Client: Which surface does this minibinder cover on its target, the biliverdin-producing heme oxygenase from Fibrella?

Target sequence: MIATDIGIMPRLKQETASHHSYTEQLLYTDKLMAATLSLAEYTQLLQVQAVFHSSLEQAIEKQASFFTGFDWQTRQKTGWLLADLQQLNQPRSIPDSTLFANWTGYQLLGALYVAEGSMLGGRFIAKALARTPALLHAPTRFYTGYGDQTGPYWKAFGAYLTTRATNHEDAVVQGAVQAFNSFSKISEAYSA

Starting binder: SKFKGVEFDLDPEFWQAVDDLFDALDDPEKAEEFIKKYPKYGVRKPEDIRAFLAYFKEEFGFQ

Here is the predicted structure of the unmutated complex.
């Protein structure tokens, strides 16, 4: 029997699975797959993403020394979201955020698991958006994400996270769970 | 899922398969082409295309 050598990445996937499933319901997944998402619903998705990613990126920048050796600047997504929203006539400023302000670096690493893992799902969403008649001319820079670099960037992130999380795996997993909870709370505020 | 155990290498062939899968959703001729082109995924009938896409969605997540 291969011992249950389930490294941090499989543990993260396993321990966040229920939270991930819940956020899919909040993201209009059924309408995306049916190609019936409206422009208003898509705009709301981008607003939720903008709040989440800008808040996380502010916290990472304030703890940049913890993330030495990780290419967080190339992986920033706030600019993509603001450009998409501007093209949708929904420009927004990015206020200072306290959403992640008291998180440790290891908890932020867990939040990055959520943010970077979503880039794989984003490629599928980009394909669904391209088939959606109401959105044929909508900007999709955020969901295009890393384009052809999506696989390599995910693999590089997994290697970085595995090394950085050594001896701190519980904190990283807790951070990932709480990041999904934070995303859900943002999304629910827009559904009210 | 009947697709459990399928491995995904995240290489250019995988991303082409994702594109072809979306093309196959509502086009039975493209679904048959997908089945012939990608036998390793175990899709055997055109009506299984949506079930396989749902499996992809669960495996990679939409956020």
């Amino acid at each position: 029997m291969i011992a249950t050598d389930i490294g941090i990445m499989p543990r993260l996937k396993q321990e966040t699975a229920s939270h991930h499933s819940y956020t899919e319901q909040l993201l209009y997944t059924d309408k995306l797959m049916a190609a019936t998402l409206s422009l208003a619903e898509y705009t709301q998705l981008l607003q939720v993403q903008a709040v989440f990613h800008s808040s996380l990126e502010q916290a990472i920048e304030k703890q940049a020394s913890f993330f030495t050796g990780f290419d967080w600047q190339t992986r920033q997504k706030t600019g993509w979201l603001l450009a998409d929203l501007q093209q949708l006539n929904q420009p927004r400023s990015i206020p200072d955020s306290t959403l992640f302000a008291n998180w440790t670096g290891y908890q932020l690493l867990g939040a990055l698991y959520v943010a970077e893992g979503s880039m794989l799902g984003g490629r599928f969403i980009a394909k669904a958006l391209a088939r959606t008649p109401a959105l044929l001319h909508a900007p999709t820079r955020f969901y295009t994400g890393y384009g052809d670099q999506t696989g390599p960037y995910w693999k590089a992130f997994g290697a970085y996270l595995t090394t950085r999380a050594t001896n701190h795996e519980d904190a990283v997993v807790q951070g990932a769970v709480q990041a999904f909870n934070s995303f859900s709370k943002i999304s629910e505020a827009y559904s009210a | 899922s009947k697709f459990k155990g399928v491995e995904f290498d995240l290489d250019p062939e995988f991303w082409q398969a994702v594109d072809d899968l979306f093309d196959a959703l509502d086009d039975p001729e493209k679904a048959e082409e997908f089945i012939k082109k990608y036998p390793k995924y175990g899709v055997r009938k055109p009506e299984d295309i949506r079930a396989f896409l749902a499996y992809f969605k669960e495996e990679f997540g939409f956020q």

Consultant: A largely helical one. The binder's first helix lies along target Leu120, Phe124, Lys127 and Arg131, while its third helix and tail reach target Glu24, Leu27, Met33 and Phe183. All structures and binding outcomes here are computed estimates, not measurements. Each variant carries swaps in the binder and is compared with the reference, the best design so far.

Client: What do Phe56Tyr, Lys57Asp and Phe60Asn do?

Consultant: They bring a large predicted loss, with no reliable bound arrangement. In the reference, both phenylalanines rest on target Phe124, and binder Lys57 forms a salt bridge with target Glu24. Aspartate probably repels that glutamate, and asparagine offers little nonpolar surface.

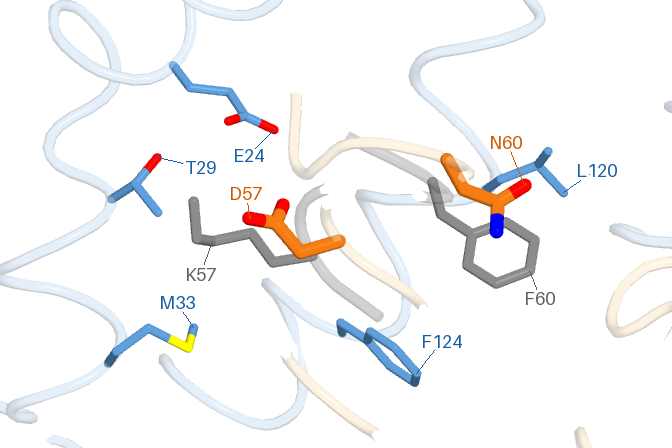
Phe60Asn and Lys57Asp near target Glu24, Leu120 and Phe124, with old side chains gray, new ones orange and target residues blue. Here and below, any dashes link polar atoms that lie close in one sampled model; only those that persist from model to model count as bonds in the text.

Client: And Leu10Met, Phe22Leu and Glu59Val?

Consultant: That variant is predicted to diminish binding. Methionine adds contact with target Leu120, but the smaller leucine no longer reaches target Ala128. Valine trades a salt bridge to target Lys13 for a backbone hydrogen bond, and binder Asp26 loses its pairing with target Arg131.

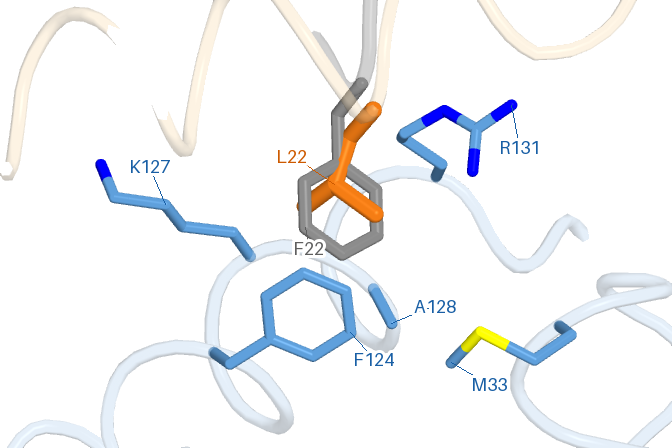
Phe22Leu beside target Phe124, Lys127, Ala128 and Arg131.

Client: How about Phe14Val, Phe22Asp and Gly61His?

Consultant: A large predicted loss, and the binder cannot be placed with confidence. Binder Phe14 and Gly61 only graze the target, whereas Phe22 lies against target Phe124 and Ala128. A charge on that nonpolar patch is a plausible cause, though the swaps are not separated.

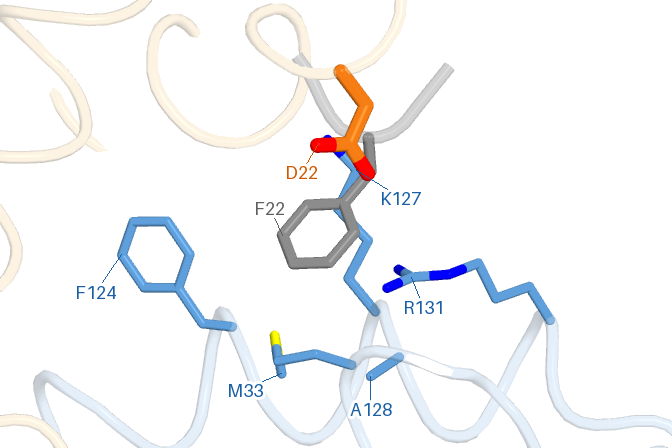
Phe22Asp with target Met33, Phe124 and Ala128.

Client: What comes of Asp9Glu, Leu10Phe and Asp19Tyr?

Consultant: They are predicted to diminish binding sharply, leaving no trustworthy pose. In the reference, binder loop residues 9 and 10 meet target Lys155 and Gly151, and binder Asp19 pairs with target Lys127. Tyrosine removes that charge, and the larger loop residues may fit poorly.

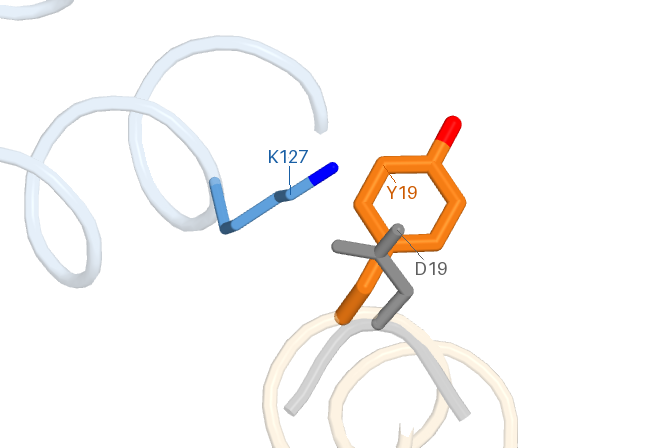
Asp19Tyr near target Lys127, with the variant laid onto the reference pose.

Client: Suppose the swaps are Phe22His, Phe60Ser and Phe62Trp?

Consultant: The predicted loss is large, and no dependable complex emerges. Binder Phe62 normally nestles among target Met33, Gly121, Phe124 and Ile125, where tryptophan may be too bulky. Serine also removes the ring covering target Leu120. The histidine's share is unclear.

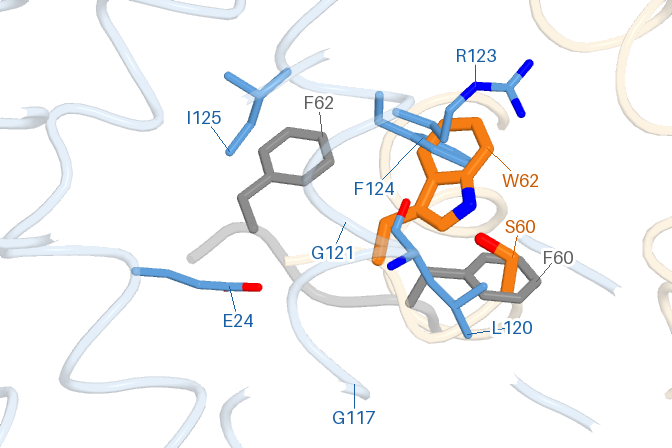
Phe62Trp and Phe60Ser laid onto the reference pose, near target Leu120, Gly121, Phe124 and Ile125.

Client: What about Asp9Asn, Asp19Tyr and Leu53Thr?

Consultant: Another large predicted loss, with the binder's placement uncertain. Threonine shortens a side chain that rests on target Met33 and suits a helix less well. Tyrosine again removes the charge facing target Lys127, making it a suspect, though it has company both times.

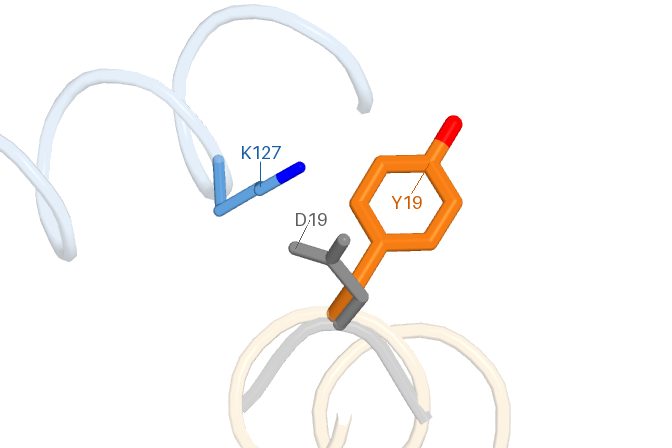
Asp19Tyr and target Lys127, with this variant overlaid on the reference pose.

Client: How do Val18Phe, Arg50Gly and Lys57His fare?

Consultant: They give a predicted loss. Phenylalanine adds contact with target Arg123, but histidine makes a hydrogen bond to target Glu24 in place of the salt bridge. Binder Asp9 and Leu10 lose their contacts, and glycine may loosen the third helix.

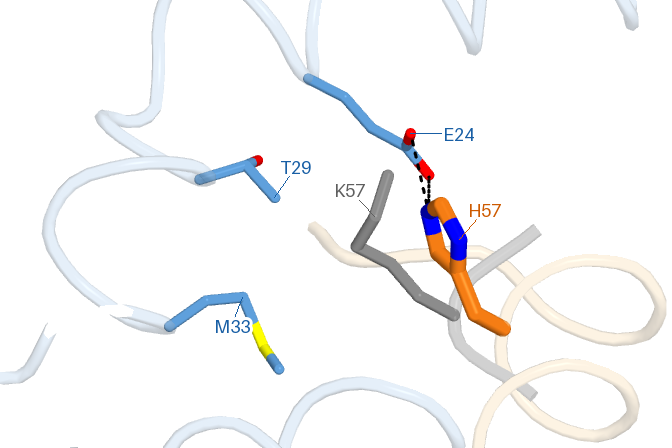
Lys57His near target Glu24, Thr29 and Met33.

Client: And Phe14Leu, Asp26Glu and Phe60Met?

Consultant: Binding is predicted to diminish. Glutamate preserves the salt bridge to target Arg131, but methionine only brushes the surface where binder Phe60 presses on target Leu120 and Phe124. A flexible chain may fill that space less well than a ring. The salt bridge to target Lys13 also disappears.

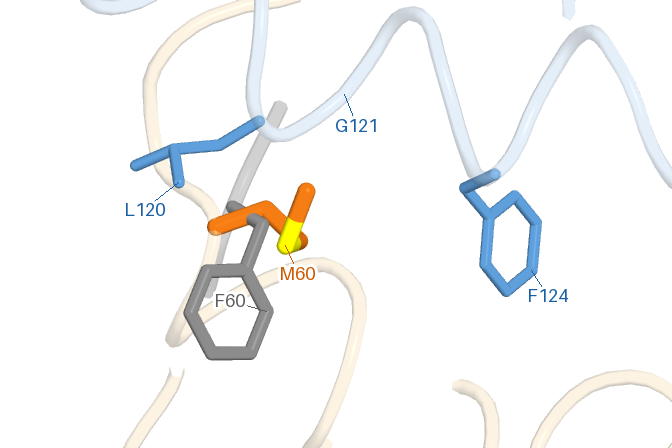
Phe60Met beside target Leu120, Gly121 and Phe124.

Client: What happens with Phe22Met, Asp26Pro and Leu53Met?

Consultant: A large predicted loss, without a credible pose. Proline cannot replace the salt bridge to target Arg131 and may distort the loop after the first helix. The methionines alter packing around target Phe124 and Met33, so the cause could be shared.

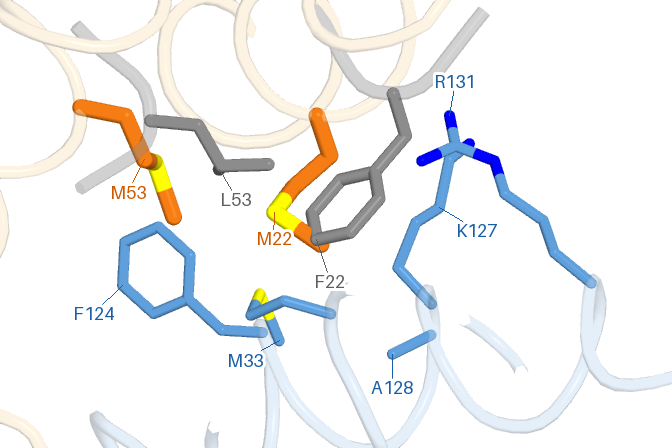
Phe22Met and Leu53Met with target Met33, Phe124 and Arg131.

Client: What about Phe22His, Lys57Arg and Gln63Leu?

Consultant: They produce a large predicted gain, and this variant becomes the reference. At the binder's tip, leucine keeps glutamine's contacts with target Leu27, Ser118 and Phe183 and adds target His20, Thr23, Glu24 and Phe180, plus a backbone hydrogen bond to target Tyr143. A nonpolar side chain probably suits this partly aromatic pocket. However, histidine also adds hydrogen bonds to the target backbone at Phe124 and Ala128, and arginine keeps the bridge to target Glu24, so no swap earns sole credit.

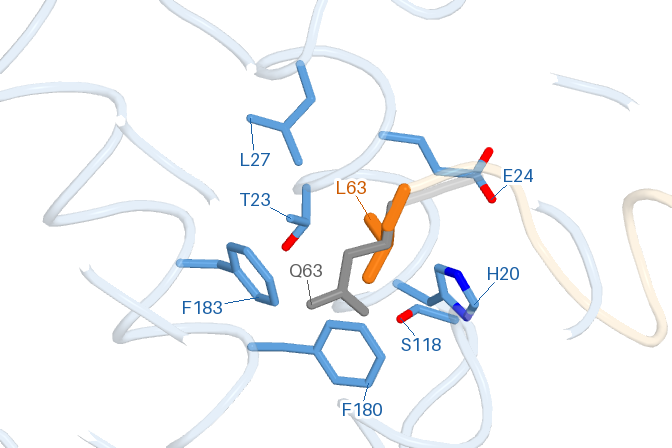
Gln63Leu among target His20, Leu27, Phe180 and Phe183.

Client: From there, what do Gly5Asp, Asp19Ser and His22Phe do?

Consultant: They are predicted to boost binding, and all carry forward. Serine forms a hydrogen bond with target Lys127, while binder Asp5 has no lasting contact. The restored phenylalanine gives up histidine's hydrogen bonds, suggesting those are dispensable, and binder Phe14 and Trp15 now settle against target Phe124.

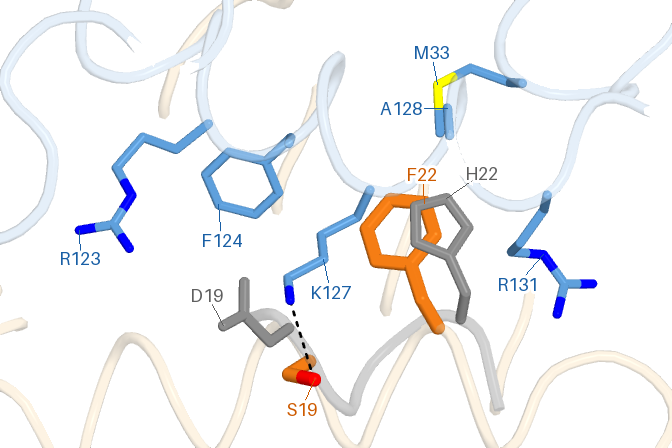
His22Phe and Asp19Ser near target Arg123, Phe124, Lys127 and Ala128.

Client: And Phe14Val, Arg50Lys and Leu63Ser?

Consultant: The result is a large predicted loss. Serine merely skims target His20 and Ser118, giving up leucine's extensive packing, and valine loses contact with target Phe124. Lysine relieves the close approach of binder Arg50 to the similarly charged target Arg131, but the lost packing probably outweighs that.

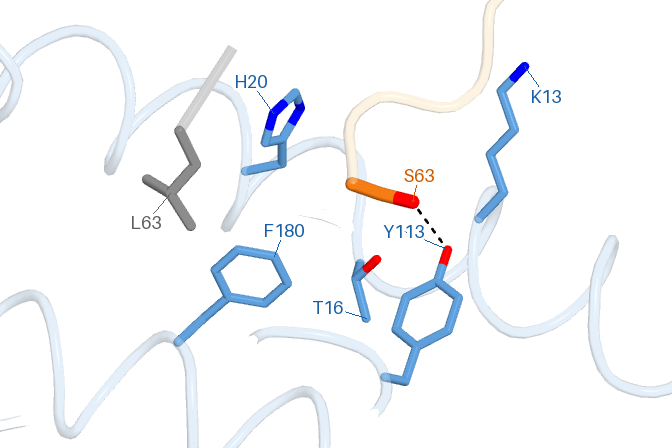
Leu63Ser near target His20 and Phe180, with the old binder laid onto the new pose.

Client: How about Gly42Lys, Asp48Glu and Phe56Gln?

Consultant: A predicted gain, making this the new reference. Glutamine still lies against target Phe124, so a ring seems unnecessary at binder position 56. Binder Leu53 gains contact with target Phe124, and binder Phe62 with target Gly121. The other swaps make no persistent target contact, so contacts do not explain their contribution.

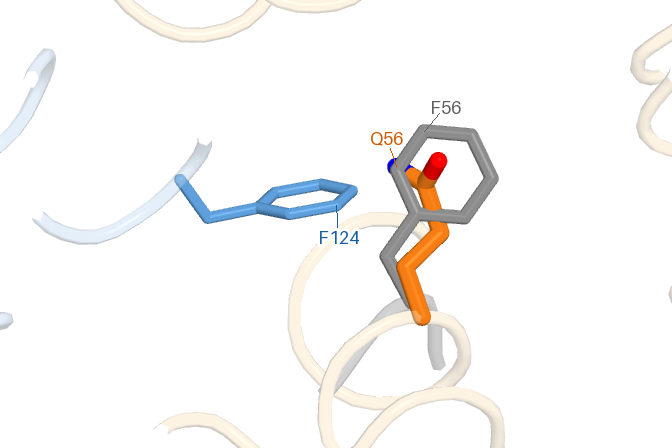
Phe56Gln beside target Phe124.

Client: What follows from Leu53Gln, Glu58Asp and Glu59Met?

Consultant: They are predicted to diminish binding. Glutamine keeps target Met33 but loses target Phe124, and methionine forfeits the salt bridge to target Lys13. Aspartate's new backbone hydrogen bond to that lysine apparently cannot compensate. Binder Phe22 also leaves target Phe124, and the bridge to target Arg131 goes.

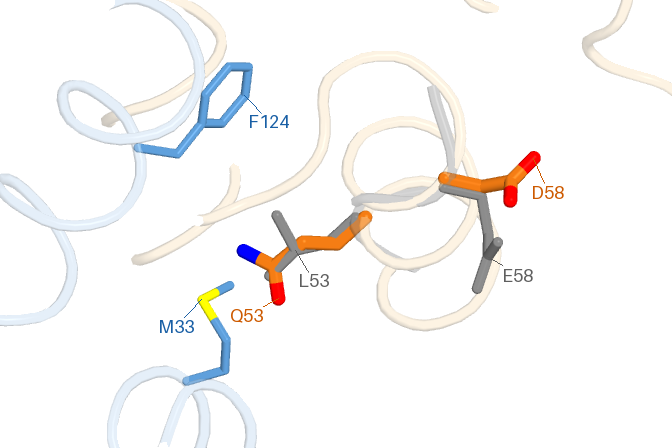
Leu53Gln and Glu58Asp, shown with target Met33 and Phe124.

Client: And Leu10Ser, Trp15Asp and Leu63Ile?

Consultant: That combination gives a large predicted loss. Binder Trp15 spans target Leu120, Arg123, Phe124 and Thr150, whereas aspartate offers only a salt bridge to that arginine, probably a poor exchange for a broad ring. Serine loses target Gly151, and isoleucine, branching nearer the backbone, misses target His20 and Phe180.

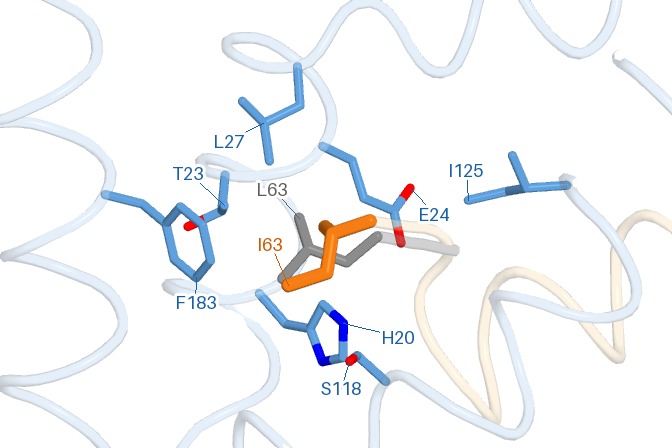
Leu63Ile among target His20, Thr23, Leu27 and Phe183.

Client: What of Ser19Ala, Phe62His and Leu63Ile?

Consultant: Binding is predicted to diminish greatly, and the pose is unresolved. Alanine lacks the hydroxyl for bonding to target Lys127, and histidine brings polarity where phenylalanine meets target Met33 and Ile125. The previous variant still docks with isoleucine, which casts suspicion on its partners here.

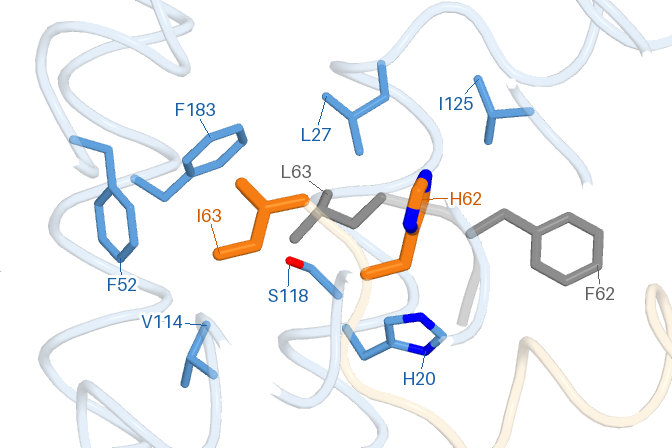
Leu63Ile and Phe62His near target Leu27, Ile125 and Phe183.

Client: How do Ser19Asp, Arg57Lys and Leu63Phe compare?

Consultant: They bring a predicted loss. Lysine keeps the salt bridge to target Glu24 but lacks the one arginine makes to target Asp30 in this reference. Aspartate pairs with target Lys127, and phenylalanine touches the same residues as leucine, so the contacts explain the loss only partly.

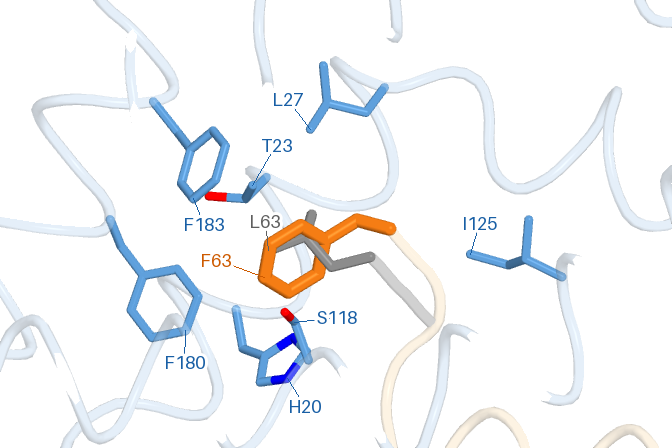
Leu63Phe among target His20, Leu27, Phe180 and Phe183.

Client: Which design comes out best overall?

Consultant: The one carrying Gly5Asp, Asp19Ser, Gly42Lys, Asp48Glu, Phe56Gln, Lys57Arg and Gln63Leu, with Phe22 restored. It shows a large predicted gain over the start, and its interface is modelled with confidence.

Final binder: SKFKDVEFDLDPEFWQAVSDLFDALDDPEKAEEFIKKYPKYKVRKPEEIRAFLAYQREEFGFL

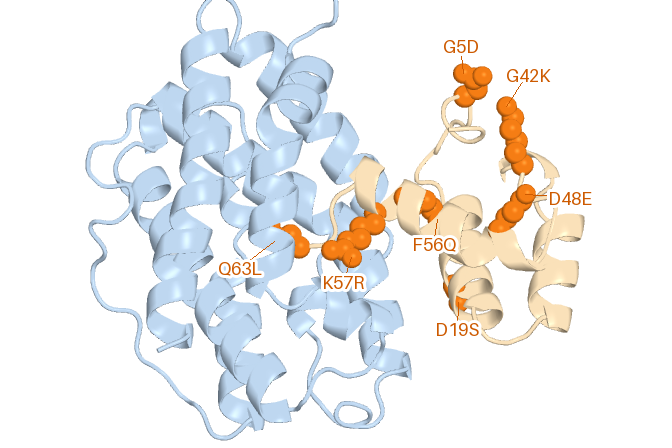
The final complex, with the target pale blue, the binder pale orange and side chains that differ from the start as orange spheres.

Client: So what does this target want from a binder?

Consultant: The predictions favor nonpolar packing around target Phe124, supplied by binder rings Phe14, Trp15, Phe22, Phe60 and Phe62, with Val18 and Leu53 alongside. Binder position 56 accepts glutamine. At binder position 63 they favor leucine, reaching the pocket lined by target Leu27, Phe180 and Phe183.

Around that core, they favor complementary polar groups: binder Arg57 facing target Glu24 and Asp30, binder Glu59 facing target Lys13, binder Asp26 facing target Arg131, and a small Ser19 facing target Lys127.

In the binder, they argue against aspartate at 15, 22 or 57, small polar residues at 60 or 63, tyrosine at 19, and tryptophan or histidine at 62. Because the swaps come in groups, each of these preferences remains an inference.